Designing a minibinder against Jeotgalibaca acylphosphatase

An arginine sits near the start of a helix in acylphosphatase from Jeotgalibaca, just after a glycine-rich loop and among several aromatic residues. This is the site addressed by a helical minibinder of 94 residues. The structures and binding effects described here come from computation, and none is a laboratory result.

Target sequence: MENVKIVVQGKVQGVGFRYHTKTLADQIGILGTVENQSDGSVLIHASSNKEDLQTFVSQLKNKKPSFAVIDDVTVTTENDLPNYNSFKIVYP

Starting binder: HPTPEDKKEFRKFLEEALETLEEELPLILYLKARVDDQVAIDIEFMIRDAIDQVEYLLSLPNEDIEEHQVEEVKRNSRLRRRDIRDFLEKLARQ

This is the structural model for those sequences.
Amino acid sequence: MENVKIVVQGKVQGVGFRYHTKTLADQIGILGTVENQSDGSVLIHASSNKEDLQTFVSQLKNKKPSFAVIDDVTVTTENDLPNYNSFKIVYP
Amino acid sequence: HPTPEDKKEFRKFLEEALETLEEELPLILYLKARVDDQVAIDIEFMIRDAIDQVEYLLSLPNEDIEEHQVEEVKRNSRLRRRDIRDFLEKLARQ
């Protein structure tokens, strides 16, 4: 099991991206959270095996909502995420 | 700094926003079933995310509802309304 932090930059808020992310995560079996950040980006915390995380990141880029514009996707390893039992949208 | 009266106005706005969203959802689901267009799916997702957000905020005590959360709902509502309008205009031209 690996933990990653994914930051998606672009026109990604208010375009259905969080719900799209949750749908992909549930289909693949990714656990974690997605939330909008104050700088306009979307933050994802994701936990799964390495292969499923690679699929998830690939599909985020390739199956985005029509209104979304993705400028950058940054993926970093995280060492200290909670033990998630689902994938949820959170509202900070 | 929001006053207690401002917090009551936040809740009233959120309640009205939820009513609007609950009217929009069946419309977009009707259109999604009749047109093969990814835009209808995207709008559905915008509506469902907005409903979840508003229901979460309405589950809070008034004092815990923050202004920036209400402003996010307002901003997203403006974007959603534009996208729904543009989609309906697209369909009307067909």

The arginine is target R18, preceded by the G14–G16 loop and flanked by F17, Y19 and H20. The target's P65–F67 loop lies to one side, and its I89 and Y91 to the other. The binder meets them with its second helix (positions 38 to 56 here) and its third (69 to 83). Each round makes replacements in the parent, the best design so far.

What happens with V39P, D49E and E72R? Binder V39 rests on target F67, while D49 and E72 form salt bridges with target R18 and hydrogen-bond to target Y91 and N36, respectively. The variant comes out far behind in the prediction, with no reliable placement on the target. Proline may disrupt the helix, and R72 may repel the target's arginine.

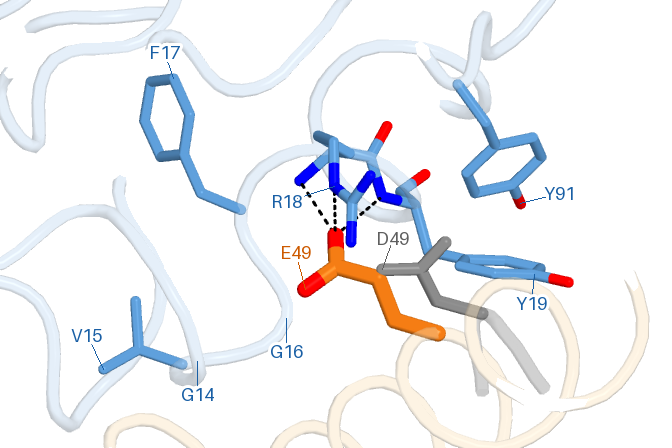
D49E beside target G14–Y19 and Y91, with the old side chain gray, the new one orange and target residues blue. Each close-up shows one of several predicted models, with close polar atoms joined by dashes; the text follows the consensus of the predictions, so the two can differ.

How do Q38N, D49F and D52V fare? Binder D49 pairs with target R18, Q38 grazes target S66, and D52 grazes target Y19 and Y91. Predicted binding is greatly reduced, and the docking becomes uncertain. Phenylalanine cannot form a salt bridge, making position 49 a suspect.

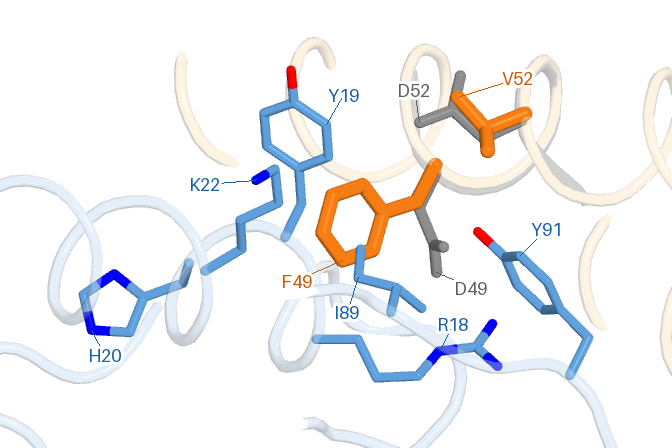
D49F and D52V laid onto the parent's pose, near target R18, Y19, I89 and Y91.

What about E15K, L27F and D83E? Binder E15 and L27, in the first helix, make no lasting contact with the target, and D83 lies against target F67. Predicted binding is essentially unchanged, so the parent stays. E83 keeps the same neighbour, and although binder D49 loses its hydrogen bond to target Y91, the combination seems tolerated.

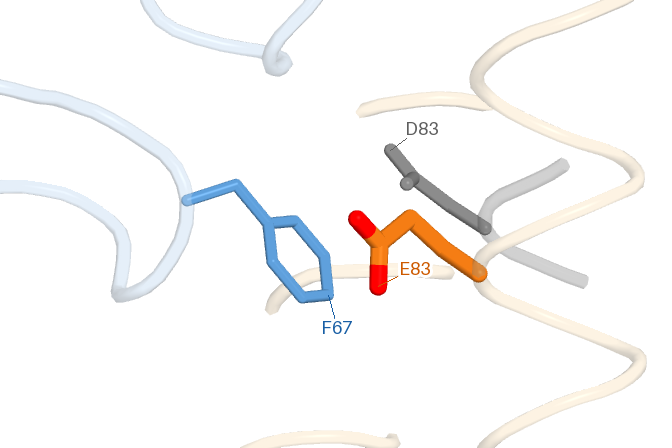
D83E next to target F67.

Where do Q38P, V39L, F45R and Q69D lead? Binder F45 covers target Y19 and H20, V39 meets target F67, and Q38 and Q69 only skim the target. This design falls far behind in the prediction, without a dependable pose. A proline in the helix could be responsible, as could a charge where a ring used to lie.

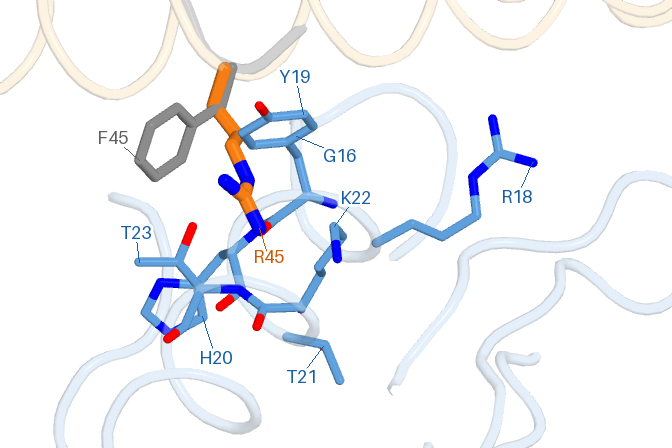
F45R laid onto the parent's pose, near target R18, Y19 and H20.

What follows from R48K, D49E, E72I and N76L? Binder R48 leans on target Y19, D49 and E72 pair with target R18, and N76 brushes target G14 and R18. Predicted binding is sharply reduced. K48 stays on Y19, L76 meets G14, and E49 keeps the salt bridge while hydrogen-bonding to the backbone of target G16–Y19. However, I72 loses touch with the target, binder D42 leaves target F67, and binder L79 leaves G14. These losses may outweigh the new bonds.

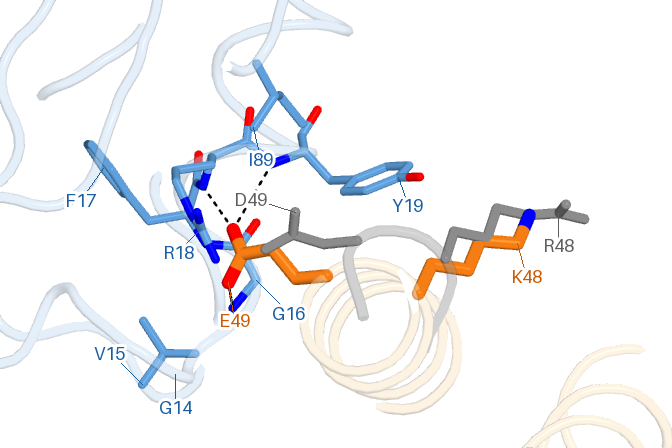
D49E and R48K with target G14–Y19 and I89.

How does the pair D42E and M46N do? Binder D42 hydrogen-bonds to target S66 and touches P65 and F67, while M46 nestles against target V15, G16 and F67. The pair comes out behind in the prediction. E42 retains the S66 bonds but leaves F67, and N46 trades its packing for a hydrogen bond to the backbone of target G14. That is probably poor compensation for uncovering a greasy patch.

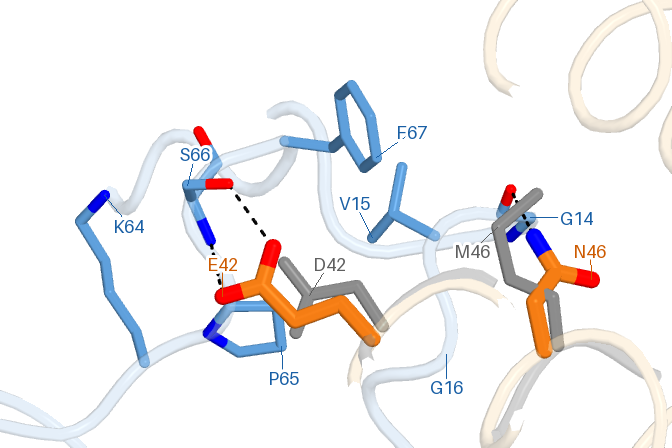
D42E and M46N with target G14–G16 and P65–F67.

And I43V, F45K and D83Q? Binder I43 and D83 both contact target F67, and F45 lies over target Y19 and H20. Predicted binding is much reduced, and no trustworthy pose emerges. As with arginine earlier, a positive charge at 45 may suit this aromatic surface badly, though it again has company.

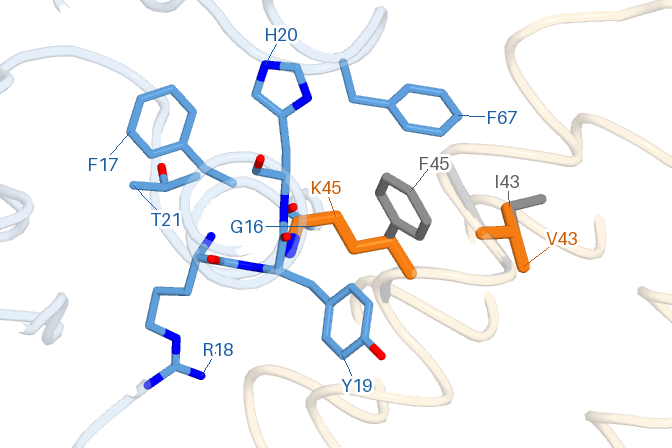
F45K and I43V laid onto the parent's pose, near target Y19, H20 and F67.

What do D49E and D83E do together? Binder D49 bridges to target R18 and hydrogen-bonds to target Y91, while D83 touches target F67. The variant comes out ahead in the prediction and becomes the parent, carrying both replacements forward. E83 still touches F67, and binder D52 now bonds to Y91. E49 keeps the salt bridge, fits against target G16, R18 and Y19, and hydrogen-bonds to the backbone of R18 and Y19.

Glutamate is one carbon longer than aspartate, apparently enough to reach the start of the target helix, where free backbone NH groups welcome a negative charge. Since D83E appeared in a neutral round, D49E is the likelier contributor, although its earlier appearances show that it guarantees nothing.

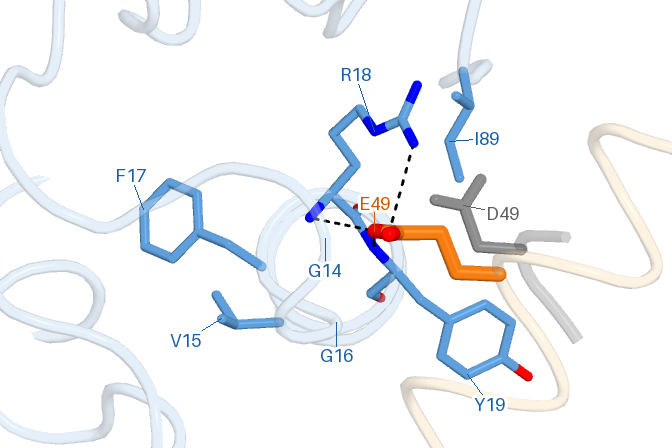
D49E with target G14–Y19 and I89.

What comes of I43D, M46S, E49F and D52V? Binder I43 and M46 sit against target F67, with M46 also on V15. E49 holds target R18 and the nearby backbone, and D52 bonds to target Y91. Predicted binding is heavily reduced, leaving no credible placement. The set removes both nonpolar packing and the central acid, and either loss could matter.

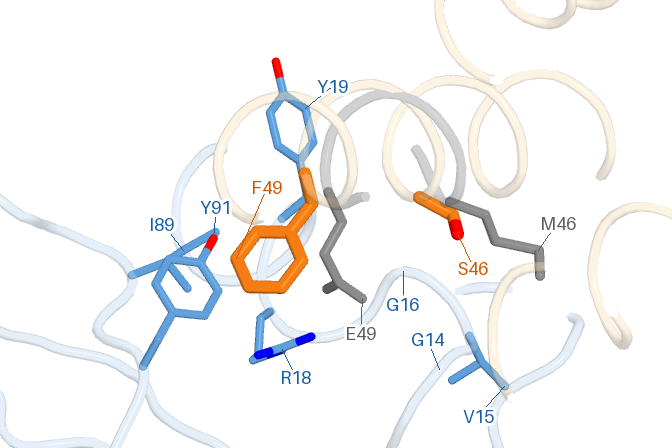
E49F and M46S laid onto the parent's pose, near target V15, G16, R18 and Y19.

How does the binder take D42F, E49W, Q53V and E72T? Its D42 bonds to target S66, E49 and E72 pair with target R18, and Q53 lies along target Y91 with a backbone hydrogen bond. It lands far behind in the prediction and cannot be placed with confidence. Stripping so many polar partners from the target is a plausible cause.

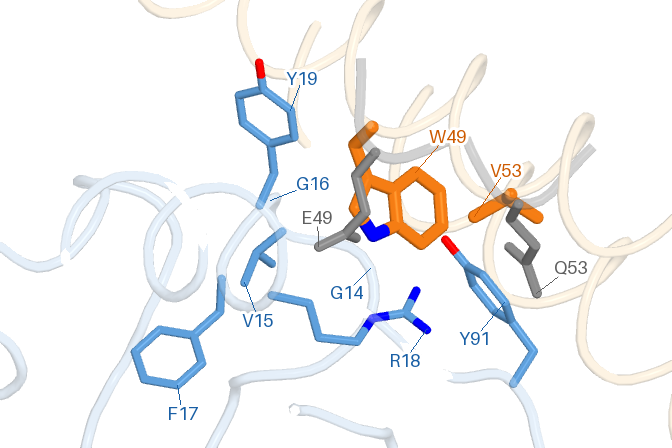
E49W and Q53V laid onto the parent's pose, near target R18, Y19 and Y91.

What is the effect of E49A, D52G and E72Q? Binder E49 and E72 are the acidic partners of target R18, and D52 bonds to target Y91. Predicted binding is again greatly reduced, with the pose in doubt. Alanine adds no bulk, so the missing charges, or a helix loosened by glycine, are likelier explanations than crowding.

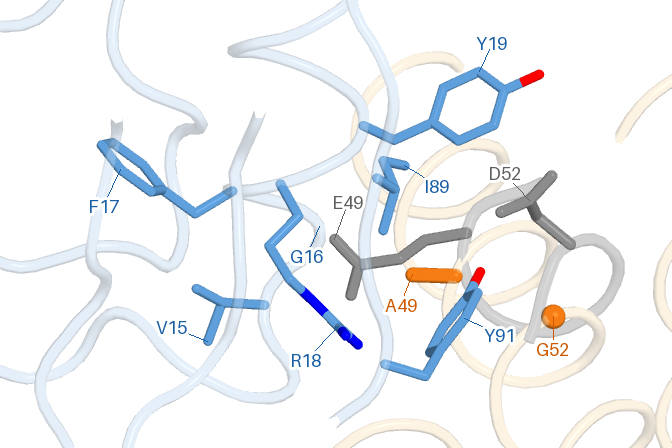
E49A and D52G with target G16–Y19, I89 and Y91.

Now what of I43V and E49R? Binder I43 touches target F67, and E49 sits at the start of the target helix. The pair comes out far behind in the prediction, with no settled pose. Arginine would bring positive charge up to target R18 and the backbone NH groups, probably a bigger disturbance than trimming isoleucine.

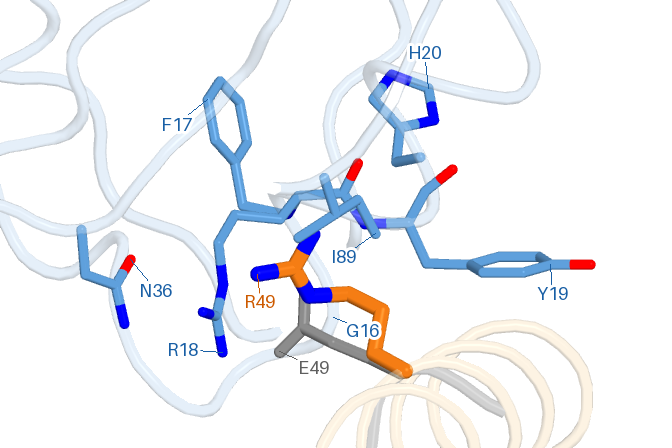
E49R laid onto the parent's pose, near target G16–H20.

How about F45W, D52N, Y56I and L79F? Binder F45 spans target Y19 and H20, D52 and Y56 contact target Y91, and L79 grazes target G14 and V15. Predicted binding is strongly reduced. W45 keeps only Y19, and binder Q53 loses its backbone hydrogen bond with Y91. Yet N52 and I56 stay on Y91, and F79 reaches target K11, V15 and F67, so the contacts hardly explain so large a drop.

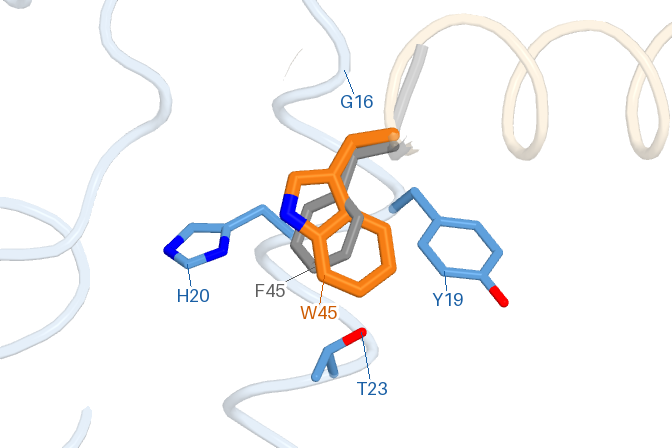
F45W with target G16, Y19, H20 and T23.

What results from D42V, M46I, D52I and E83F? Binder D42 and D52 hydrogen-bond to target S66 and Y91, respectively, while M46 and E83 adjoin target F67. The design ends up far behind in the prediction. I46 and F83 keep their neighbours, and I52 meets target Y19, I89 and Y91. But V42 touches only F67, and binder I43 slips off that ring. Losing the S66 bonds may cost more than the added nonpolar surface repays.

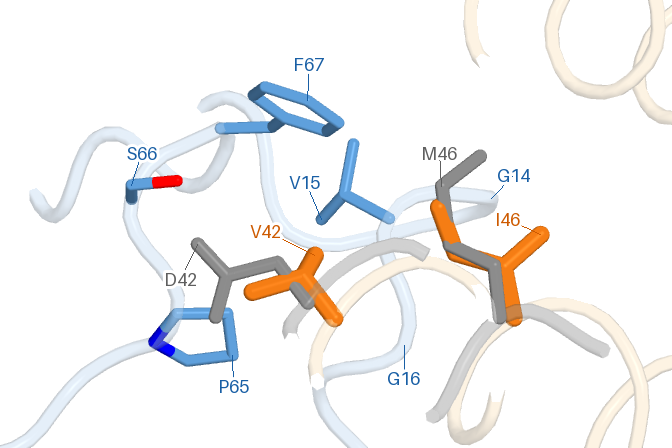
D42V and M46I with target G14–G16 and P65–F67.

Where do E49D and E83M leave the design? Binder E49 engages both the side chain of target R18 and the nearby backbone, and E83 touches target F67. Predicted binding is reduced. M83 remains on F67, though binder I43 leaves it, and D49 keeps the salt bridge but loses the backbone bonds. This supports the idea that reach matters as well as charge, without separating the two replacements.

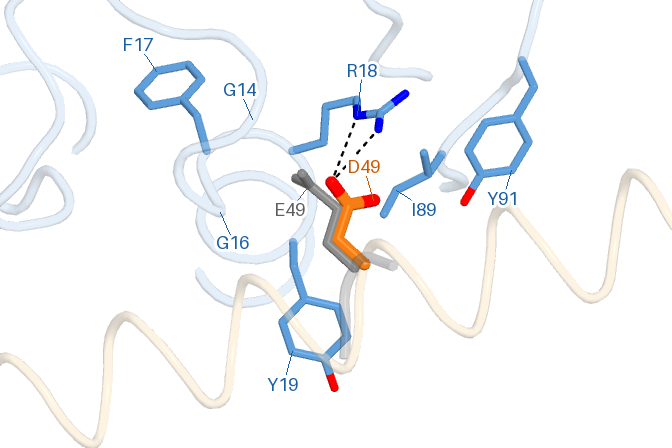
E49D with target G16–Y19, I89 and Y91.

What happens when V39M accompanies E49R? Binder V39 borders target F67, and E49 pairs with target R18. The variant is far behind in the prediction and lacks a convincing pose. E49R has now given this result with two different companions, which points toward the charge reversal.

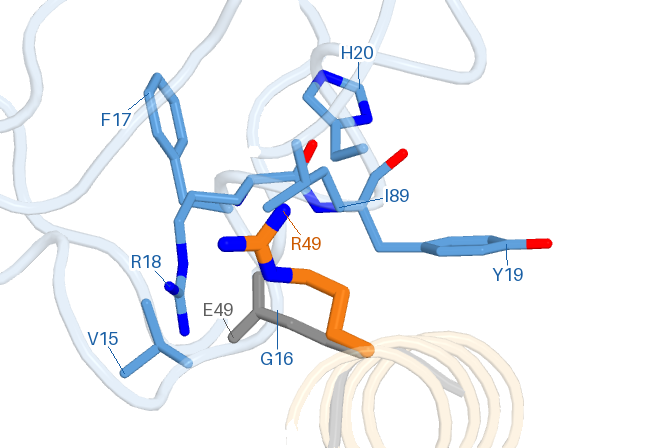
E49R laid onto the parent's pose, near target V15–H20 and I89.

What do E5K, E23K and Q53D bring? Binder E5 and E23, in the first helix, have no regular target contact, and Q53 lies along target Y91. Predicted binding is improved, and all three pass into the new parent. D53 adds a salt bridge to target R18 and a further hydrogen bond to Y91, while binder D52 gives up its own bond to that tyrosine. Binder E49 extends its backbone bonding to target G16 and F17. Another acid beside R18 is the natural explanation, though the lysines, still clear of the target, could act through overall charge.

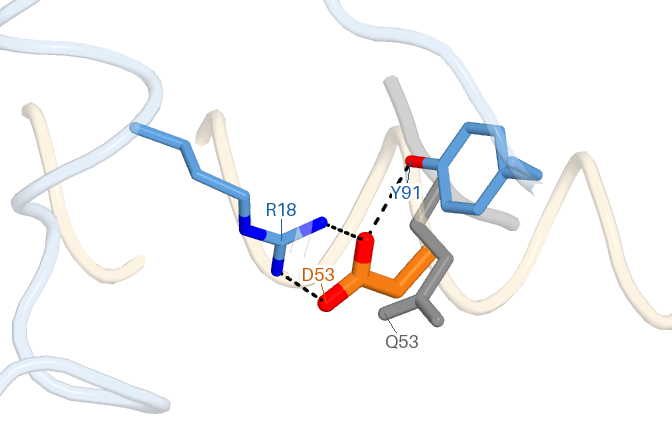
Q53D with target R18 and Y91.

How do M46L and D53P compare? Binder M46 rests on target V15 and F67, and D53 links target R18 and Y91. Predicted binding is severely reduced, and the placement is unreliable. Proline removes the acid and may kink the main contact helix, so this says little about leucine at 46.

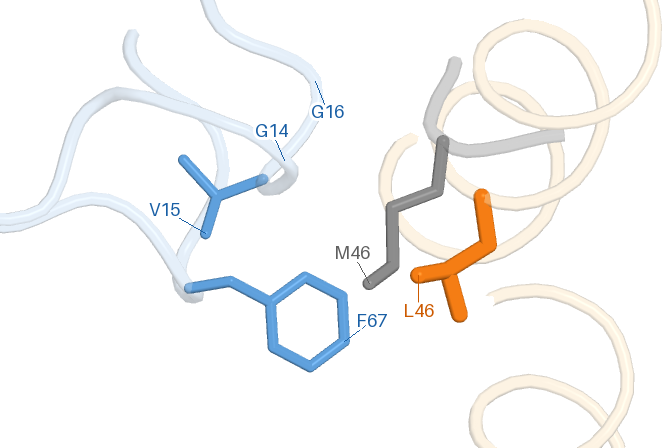
M46L with target G14–G16 and F67.

What about F45I, D52V, E72D and L79F? Binder F45 covers target Y19 and H20, and D52 has a backbone hydrogen bond with target Y91. E72 by now only brushes target Q13 and N36, and L79 skims target G14 and V15. The variant comes out ahead in the prediction, and all four are kept. I45 settles against target G16 and Y19, V52 against Y19 and I89, and F79 against F67, while D72 makes no lasting contact.

Better nonpolar packing around the intact acids is the likely reason, though no single replacement can claim it. D52V and L79F both appeared in variants that fell behind, a reminder that a poor round does not condemn all its parts.

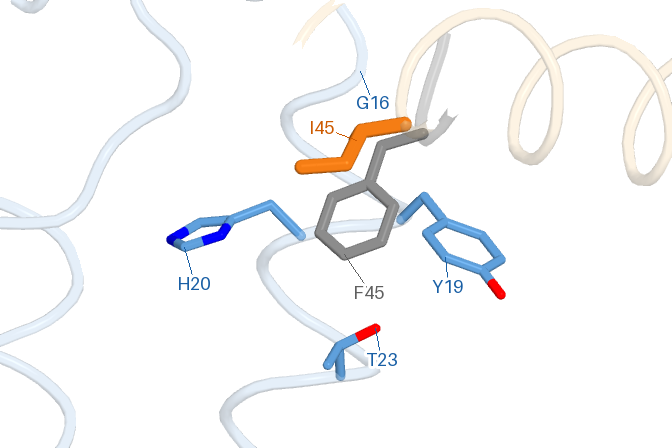
F45I with target G16, Y19, H20 and T23.

This design is the best overall, far ahead of the start in predicted binding and with a confidently modelled interface. It carries E5K, E23K, F45I, D49E, D52V, Q53D, E72D, L79F and D83E.

Final binder: HPTPKDKKEFRKFLEEALETLEKELPLILYLKARVDDQVAIDIEIMIREAIVDVEYLLSLPNEDIEEHQVEDVKRNSRFRRREIRDFLEKLARQ

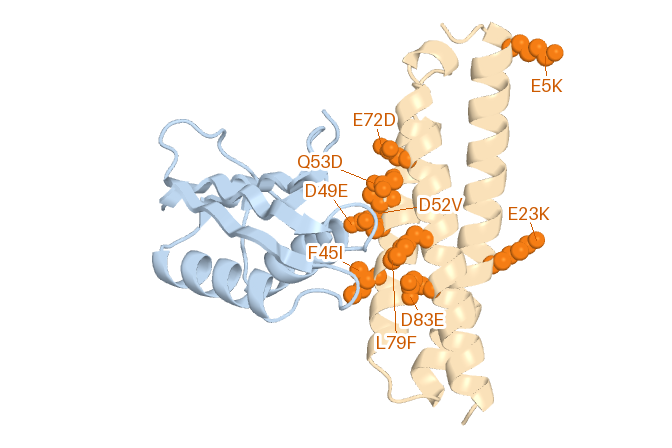
The final complex, with the target pale blue, the binder pale orange and side chains that differ from the start as orange spheres.

What, then, does this target want? The predictions favor acids at the centre: a glutamate at binder 49, long enough to reach both target R18 and the G16–Y19 backbone, and an aspartate at 53 linking R18 to target Y91. At the edge, they favor aspartate at 42, hydrogen-bonded to target S66.

Around these they favor mostly nonpolar packing. Binder I43, M46 and F79, joined by E83, surround target F67, with M46 also on V15. Binder I45, V52 and R48 flank target Y19, and Y56 rests on target Y91. Because the replacements came in groups, the cautions are inferences, but the predictions argue against anything other than an acid at 49, positive charge at 45, small polar residues at 46, nonpolar ones at 42, and proline in the second helix.